Biochemist: Which surface of the target does this binder cover? The target is a DUF2577 domain-containing protein from Clostridium, and the binder is a 93-residue helical minibinder.

Target: MMTDAIKVIVSNYLNYANLSDVVFGTVINANPVKIKLDSNSKLQIEEPFLVITNRFKKEPLKVSEKVALIKAHGGQKFVILDKL

Starting binder: SDEQFLKVLELNENIFKLDKELISVVQSDEELDEEKIDEIQDKIEKYSDQISDIKEKYFSDKQIKFLDLGFKLRINPSEKLFKQFLEAGKELQ

Modelled complex:
């Protein structure tokens, strides 16, 4: 059961394209929030280039947490999709 | 338990649909609609909290690691993540 469900998840994920605009980051400072991009550790993002939504204001991110981010249209701001 | 795994899969599918909606809102040609983003994020948080409760009650650390890798694959499929996911699955056996 568990193995079969996992195979279905894997198959669907391998066949489903392509949220290619998603990047991953690691929280390196909690207040103010600063996120290092995992693909390029020299890129560190904080306000005003990091959009902090109400979800993450009321339950702040912690150092070392992993997040998925999306670059907004125009390329200057990042929005946190979710914690990983 | 098989029932709890299926519930987590369902909740994660709901989150994935919301992730796609959120990406669409963020990447529109218009200014960022922060109210809509907050609305979508609140829904994601609700489902995420339910998944966390199930994981804490019913799953081992190895099962949680395996599920987390599978869900990362959905957002960003890659051969590297797939190999890590398969290795984590072997550790459950």
């Amino acid at each position: 059961m568990m193995t079969d469900a996992i195979k279905v998840i894997v198959s669907n994920y391998l066949n489903y394209a392509n949220l290619s605009d998603v990047v991953f980051g690691t929280v390196i400072n909690a207040n103010p929030v600063k996120i290092k991009l995992d693909s390029n550790s020299k890129l560190q993002i904080e306000e005003p280039f990091l959009v902090i939504t109400n979800r993450f204001k009321k339950e702040p991110l912690k150092v070392s947490e992993k997040v998925a981010l999306i670059k907004a249209h125009g390329g200057q701001k990042f929005v946190i999709l979710d914690k990983l | 338990s098989d029932e709890q795994f299926l519930k987590v899969l369902e909740l994660n599918e709901n989150i994935f649909k919301l992730d796609k909606e959120l990406i669409s809102v963020v990447q529109s040609d218009e200014e960022l609609d922060e109210e809509k983003i907050d609305e979508i994020q609140d829904k994601i948080e609700k489902y995420s909290d339910q998944i966390s409760d199930i994981k804490e009650k019913y799953f081992s650390d190895k099962q949680i690691k395996f599920l987390d890798l599978g869900f990362k694959l959905r957002i960003n499929p890659s051969e590297k993540l797939f190999k890590q996911f398969l290795e984590a699955g072997k550790e459950l056996q």

Structural biologist: It covers hydrophobic strand residues of the target, including Ile70, Val79 and Leu81, their charged neighbours, and the N-terminal region. All the structures and binding changes here are computed, with no measurement to confirm them.

Biochemist: Each mutant builds on the best design so far, the incumbent. In binder helix 1, Val26 touches target Ile70, Ala72 and Val79 and shares a backbone hydrogen bond with His73; Gln63 in helix 3 has no steady partner. Is V26N/Q63W expected to bind less well?

Structural biologist: Yes, weaker binding is predicted, and no reliable pose emerges. Polar asparagine probably suits that hydrophobic patch poorly, though Trp63 may contribute.

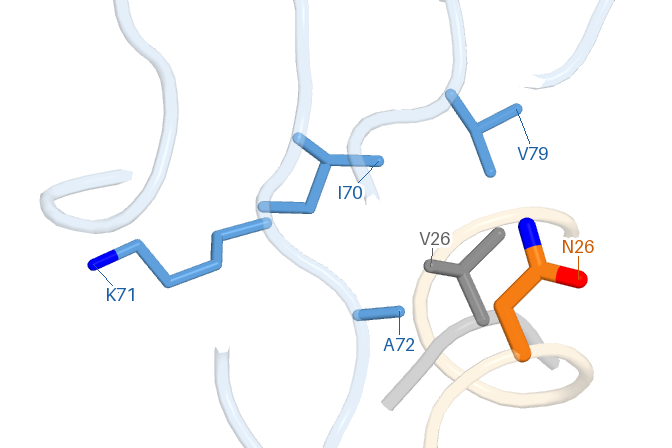
V26N overlaid on the incumbent's pose near target Ile70, Ala72 and Val79, with the old side chain gray, the new one orange and target residues blue. Dashes in these pictures mark polar contacts in a single prediction; the text goes by what most predictions agree on, which may be fewer bonds.

Biochemist: Gln41 in helix 2 hydrogen-bonds to target Arg55 and the backbone of Ile80 and Leu81; Ile75 in helix 3 touches target Leu19. How does Q41A/I75T change binding?

Structural biologist: It erodes predicted binding and leaves the pose uncertain. Alanine cannot make those bonds and threonine is less hydrophobic, so either could be responsible.

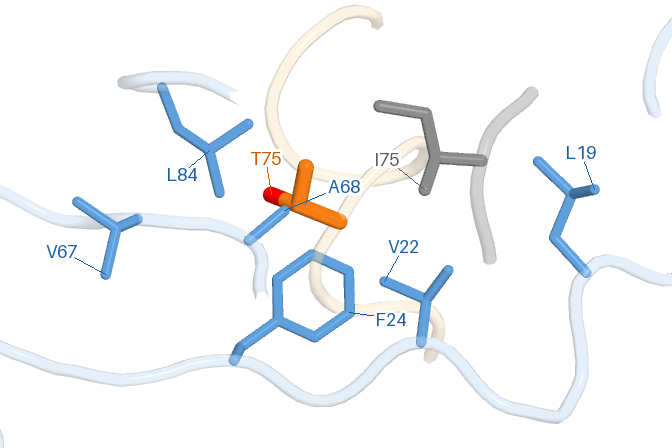
I75T overlaid on the incumbent's pose, with target Leu19, Val22 and Phe24.

Biochemist: Binder loop residue Asp29 grazes target His73, and Phe71 in helix 3 has no lasting contact. Is predicted binding better with D29S/F71W?

Structural biologist: Yes, it is predicted to be better, making this the incumbent. Ser29 still only grazes His73, while Trp71 hydrogen-bonds to the backbone of target Lys83. The indole NH, which phenylalanine lacks, may help, but neither replacement is isolated.

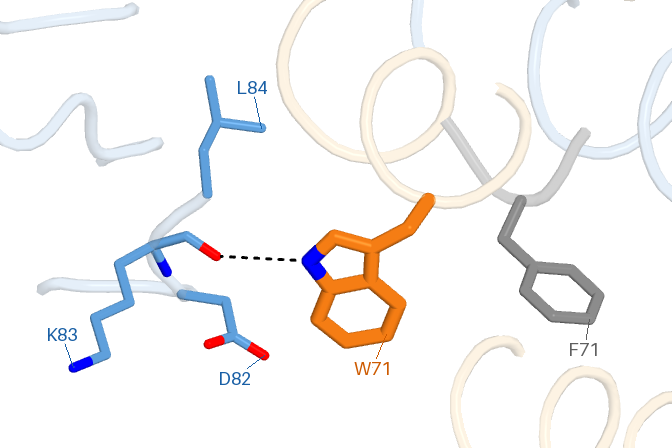
F71W with the old binder overlaid on the new pose, beside target Asp82, Lys83 and Leu84.

Biochemist: Gln27 in helix 1 hydrogen-bonds to target Asp21 and the Lys71 backbone; Glu45 in helix 2 pairs with target Lys58. How do you rate Q27R/E45D?

Structural biologist: It probably underperforms the incumbent. Arg27 forms a salt bridge with target Asp21, and Asp45 with target Arg55, but these may not repay the lost Lys71 and Lys58 interactions.

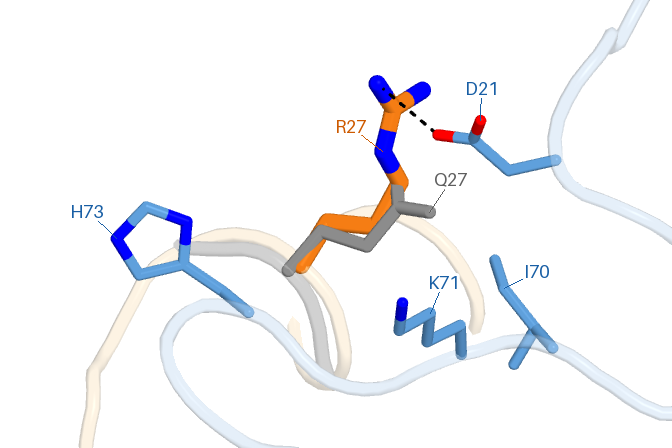
Q27R beside target Asp21, Ile70 and Lys71.

Biochemist: Binder loop residue Glu30 rests on target His73, and Gln41 holds the target's strand backbone. Is the target expected to be bound less tightly after E30N/Q41F?

Structural biologist: Yes, far less tightly in the prediction, with no dependable pose. I suspect phenylalanine, which adds bulk and cannot replace glutamine's hydrogen bonds, although Asn30 is not excluded.

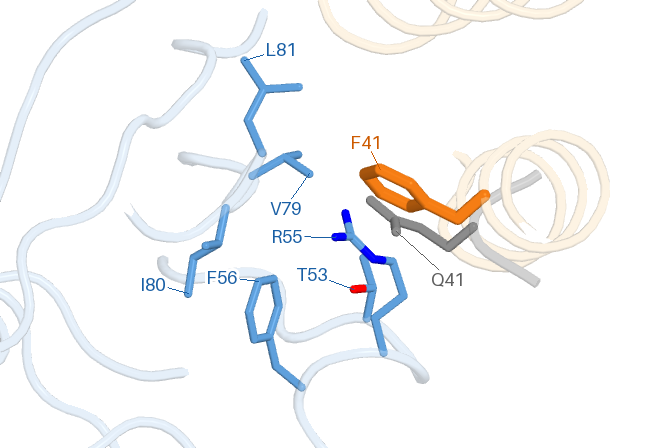
Q41F among target Arg55, Ile80 and Leu81.

Biochemist: Leu22 in helix 1 lies against target Ile70 and Leu81. Does L22M push computed affinity up or down?

Structural biologist: Neither direction, the prediction suggests, so the incumbent stays. Methionine touches the same pair, apparently serving as an equivalent hydrophobic filler.

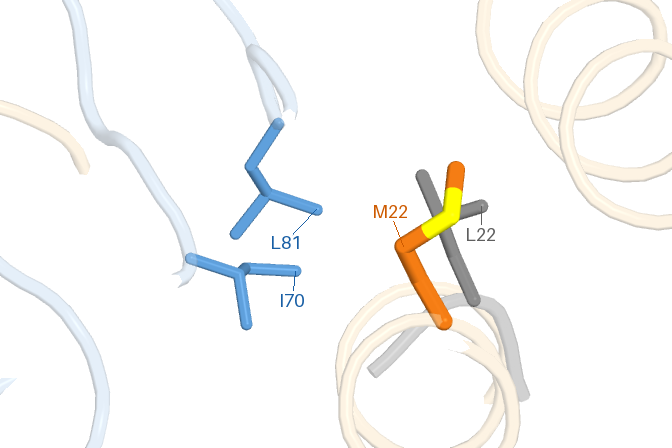
L22M with target Ile70 and Leu81.

Biochemist: Asp19 in helix 1 hydrogen-bonds to target Tyr16 and touches Leu81, while binder Val26 occupies the hydrophobic patch. Is weaker binding predicted for D19K/V26M?

Structural biologist: Yes, much weaker binding is expected, without a settled pose. Methionine may be too long for valine's place, or the charge reversal may disrupt the contacts at position 19.

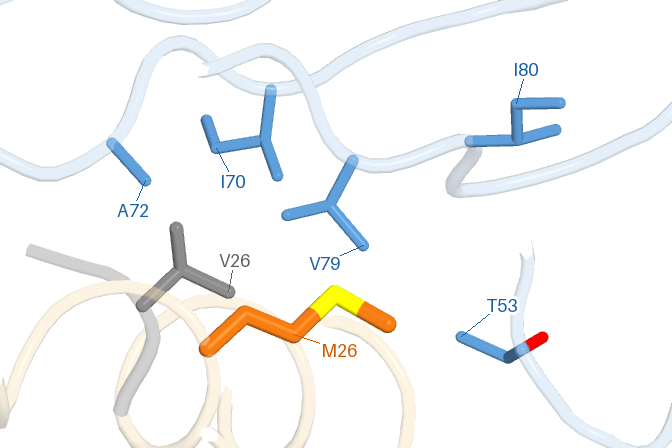
V26M near target Ile70, Ala72 and Val79.

Biochemist: Ile23 in helix 1 touches target Leu19 and Ile70; binder Ile75 now meets target Ala68, Asp82 and Leu84. Briefly, what does I23M/I75V do?

Structural biologist: It sharply erodes computed binding. No trustworthy pose shows why, but both replacements remain hydrophobic, which suggests that shape matters at one or both sites.

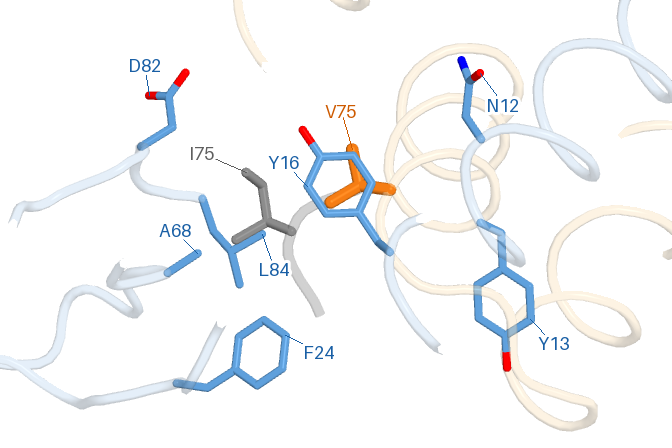
I75V overlaid on the incumbent's pose, with target Ala68, Asp82 and Leu84.

Biochemist: Glu13 in helix 1 brushes target Val8 and Asn12; Arg74 in helix 3 touches target Tyr16 and forms a salt bridge with Asp82. Is E13V/R74V expected to bind better?

Structural biologist: No, it is predicted to be far worse, and its placement is unclear. Losing the salt bridge could matter, as could putting two valines, which are poor helix formers, into helices.

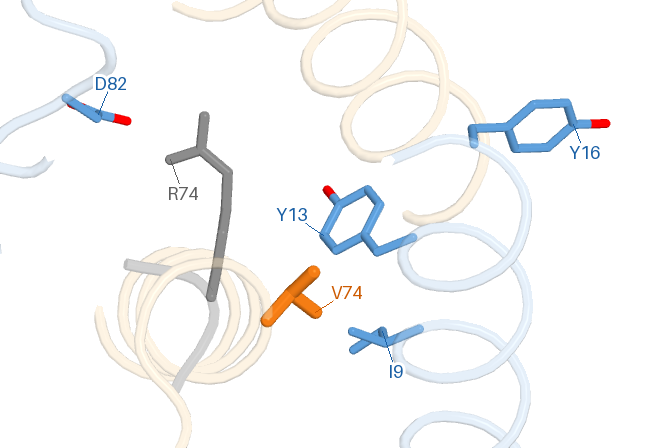
R74V near target Tyr13, Tyr16 and Asp82.

Biochemist: Binder Gln41 and Glu45 both lean on target Arg55, besides bonding to the strand backbone and Lys58 respectively. Is the target predicted to be held less tightly after Q41S/E45Y?

Structural biologist: Yes, a far looser hold is expected, with no convincing pose. Serine is probably too short to span glutamine's partners, and tyrosine gives up the salt bridge.

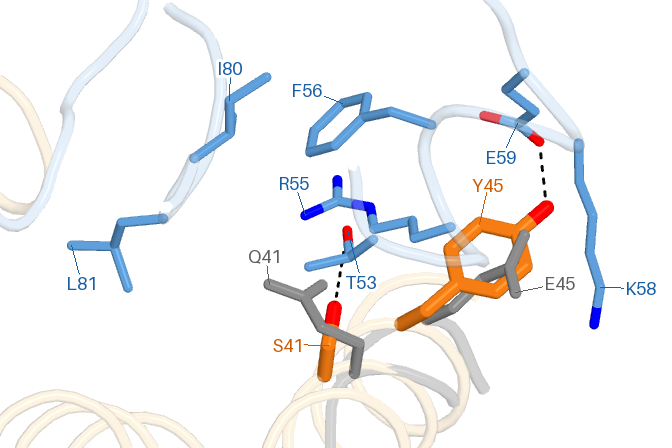
Q41S/E45Y with target Arg55, Lys58, Ile80 and Leu81.

Biochemist: Leu9 in helix 1 touches target Ala5, and binder Gln27 meets target Asp21, Ile70 and Lys71. Which way does L9K/Q27Y move modelled affinity?

Structural biologist: Down, steeply, by prediction. The pose is unresolved; a charge at a hydrophobic contact and a bulky ring at position 27 are both plausible causes.

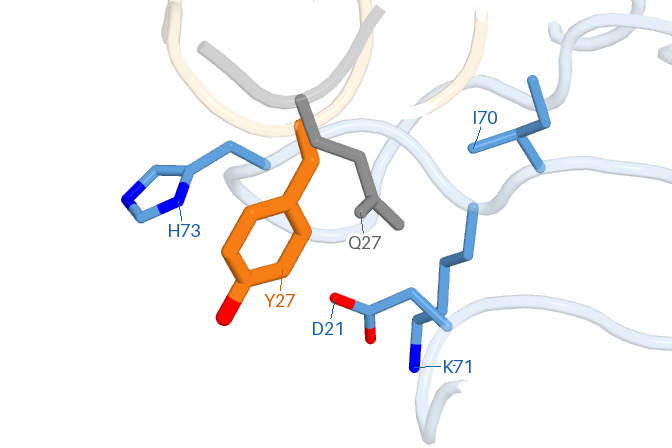
Q27Y beside target Asp21, Ile70 and Lys71.

Biochemist: In helix 3, Trp71 bonds to the target's Lys83 backbone and Lys72 touches target Leu84. How does W71Q/K72W compare?

Structural biologist: It probably matches the incumbent, which stays. Gln71 has no steady contact, while Trp72 keeps Leu84 and adds target Phe24, so a loss and a gain may cancel.

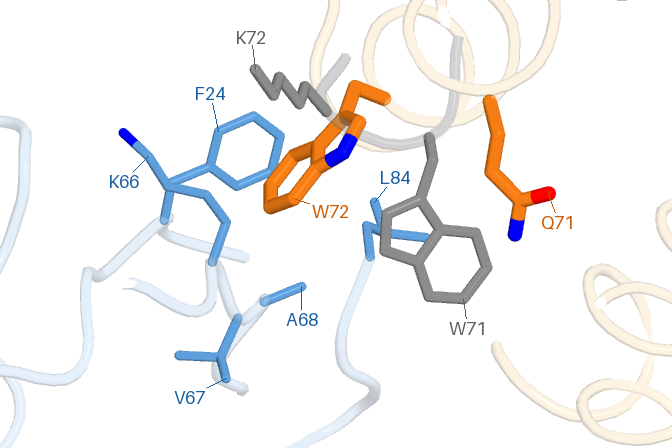
W71Q/K72W with the old binder overlaid on the new pose, near target Phe24 and Leu84.

Biochemist: Binder Glu45 pairs with target Lys58, and binder Ile75 sits against target Ala68, Asp82 and Leu84. Is computed binding better with E45W/I75Y?

Structural biologist: No, it is modelled as worse. Tyr75 reaches widely, including target Tyr16, Leu19 and Val22, but Trp45 retains only Arg55, and binder Gln41 loses its hydrogen bond to that arginine. The added packing may not offset the polar losses.

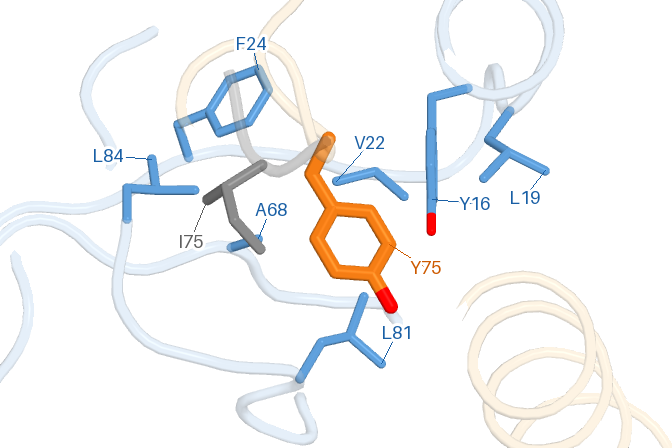
I75Y among target Tyr16, Leu19, Val22 and Leu81.

Biochemist: Binder Gln27 bonds to target Asp21 and Lys71, while Gly70 in helix 3 scarcely reaches target Ile9. Is Q27S/G70F expected to loosen binding?

Structural biologist: No, about equally tight binding is predicted, and the incumbent stays. Ser27 keeps the Asp21 bond and Phe70 rests on Ile9. The Lys71 bond seems either dispensable or compensated for.

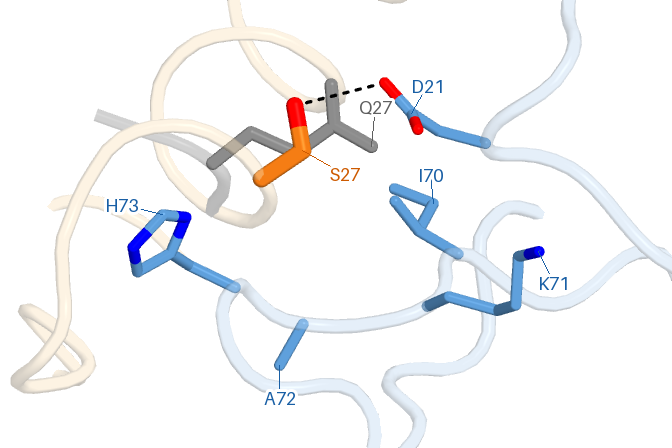
Q27S beside target Asp21, Ile70 and Lys71.

Biochemist: With binder Gln27 making those same bonds and Lys72 against target Leu84, does Q27M/K72M send computed affinity up or down?

Structural biologist: Up, by prediction, and this becomes the incumbent. Met27 lies against target Asp21 and Ala72, and Met72 against target Phe24, Lys66 and Leu84. Flexible nonpolar chains may fit well enough to outweigh the lost hydrogen bonds, though their contributions cannot be separated.

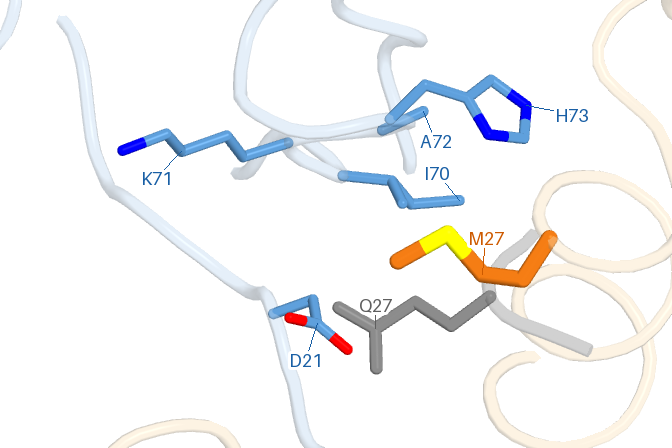
Q27M with target Asp21, Ile70 and Ala72.

Biochemist: Binder Arg74 now touches target Asn12 and hydrogen-bonds to the Ala17 backbone. Would R74P be predicted to bind less well?

Structural biologist: Yes, far weaker binding is expected, with no clear pose. Proline cannot supply that side-chain bond and probably distorts helix 3.

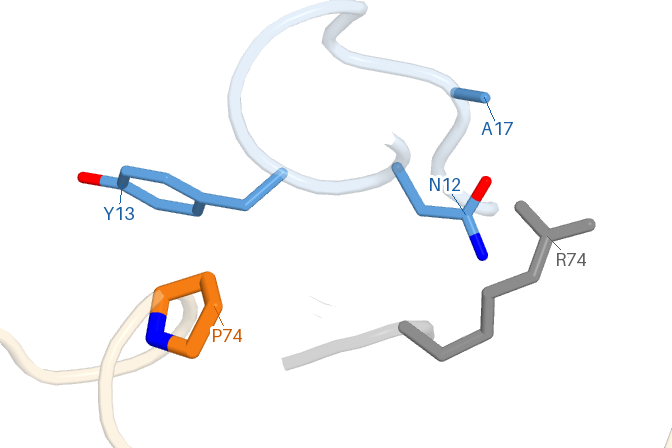
R74P overlaid on the incumbent's pose, with target Asn12, Tyr13 and Ala17.

Biochemist: Phe16 in helix 1 contacts target Asn18 and Leu19. How does F16I change binding?

Structural biologist: It erodes modelled binding. Ile16 makes no persistent contact, presumably because it lacks the ring's reach toward that target loop.

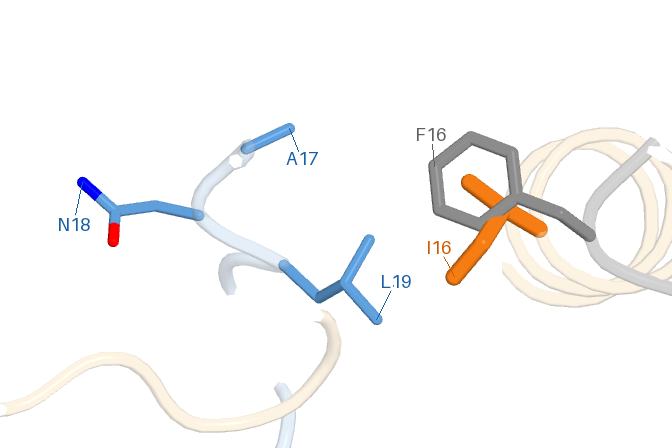
F16I near target Ala17, Asn18 and Leu19.

Biochemist: Asp2 in helix 1 touches target Met1, and binder Gln41 still bonds to target Arg55, Ile80 and Leu81. Does D2N/Q41L improve modelled binding?

Structural biologist: No, predicted binding is far worse and the pose is doubtful. Leucine has roughly glutamine's size without its amide, which points to lost hydrogen bonds, although Asn2 could contribute.

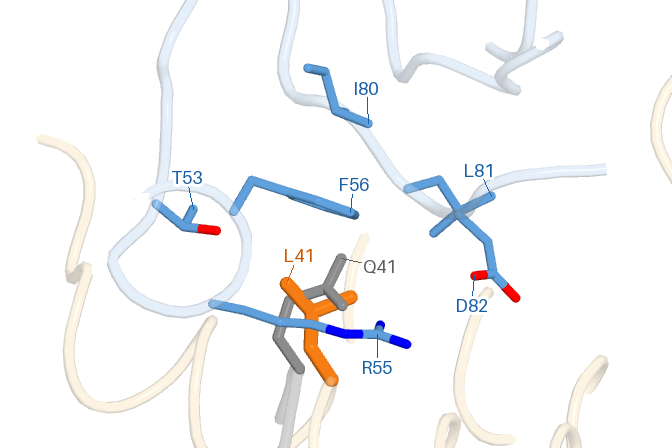
Q41L among target Arg55, Ile80 and Leu81.

Biochemist: Ile15 in helix 1 only skims target Asp82. What is your assessment of I15K?

Structural biologist: It probably outperforms the incumbent, and takes its place. Lys15 forms a salt bridge with Asp82, and binder Trp71 gains packing against target Ala68, Leu81 and Asp82, while helix 1 loses contacts with target Leu19. A long cationic chain likely suits the carboxylate better than isoleucine does.

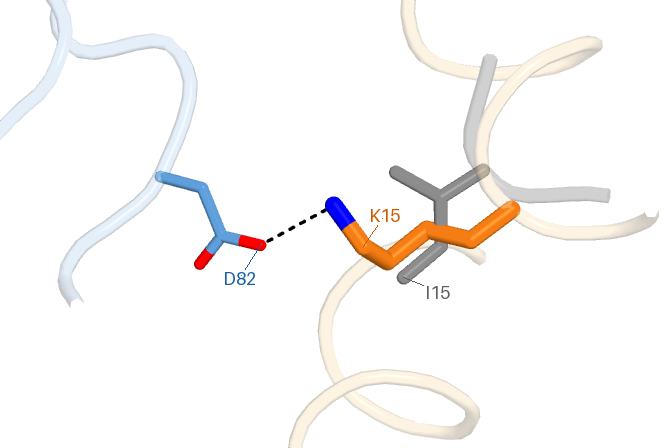
I15K beside target Asp82.

Biochemist: Which design is best overall?

Structural biologist: The one carrying I15K/Q27M/D29S/F71W/K72M, which has a confidently modelled interface and is predicted to bind far better than the start.

Its sequence: SDEQFLKVLELNENKFKLDKELISVVMSSEELDEEKIDEIQDKIEKYSDQISDIKEKYFSDKQIKFLDLGWMLRINPSEKLFKQFLEAGKELQ

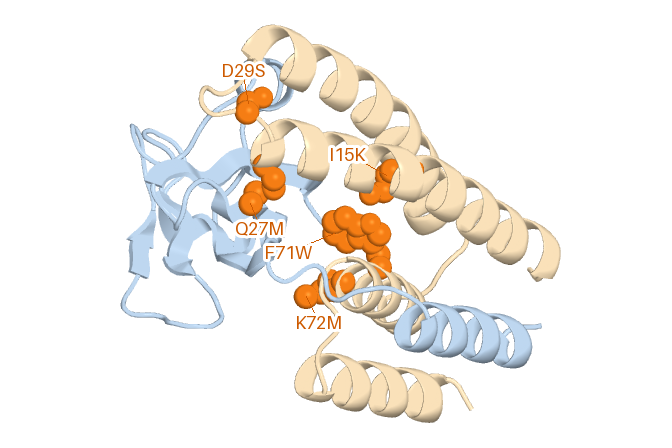
The final complex, with the target pale blue, the binder pale orange and side chains that differ from the start as orange spheres.

Biochemist: So what does this target want from a binder?

Structural biologist: The predictions favor a closely fitted hydrophobic face. Binder Leu22, Ile23, Val26 and Met27 gather around target Ile70, while binder Trp71, Met72 and Ile75 cover target Phe24, Leu81 and Leu84. Methionine serves equally well at position 22. Among polar contacts, they favor Lys15 opposite target Asp82 and Gln41 bonded to target Arg55 and the strand backbone.

They disfavor proline at binder position 74 and trading the ring at 16 for isoleucine. Every mutant replacing Val26, Gln41 or Ile75 also fares worse, though always with a second replacement present. The cautious choice is to keep branched hydrophobic side chains of those sizes at 26 and 75, and glutamine at 41.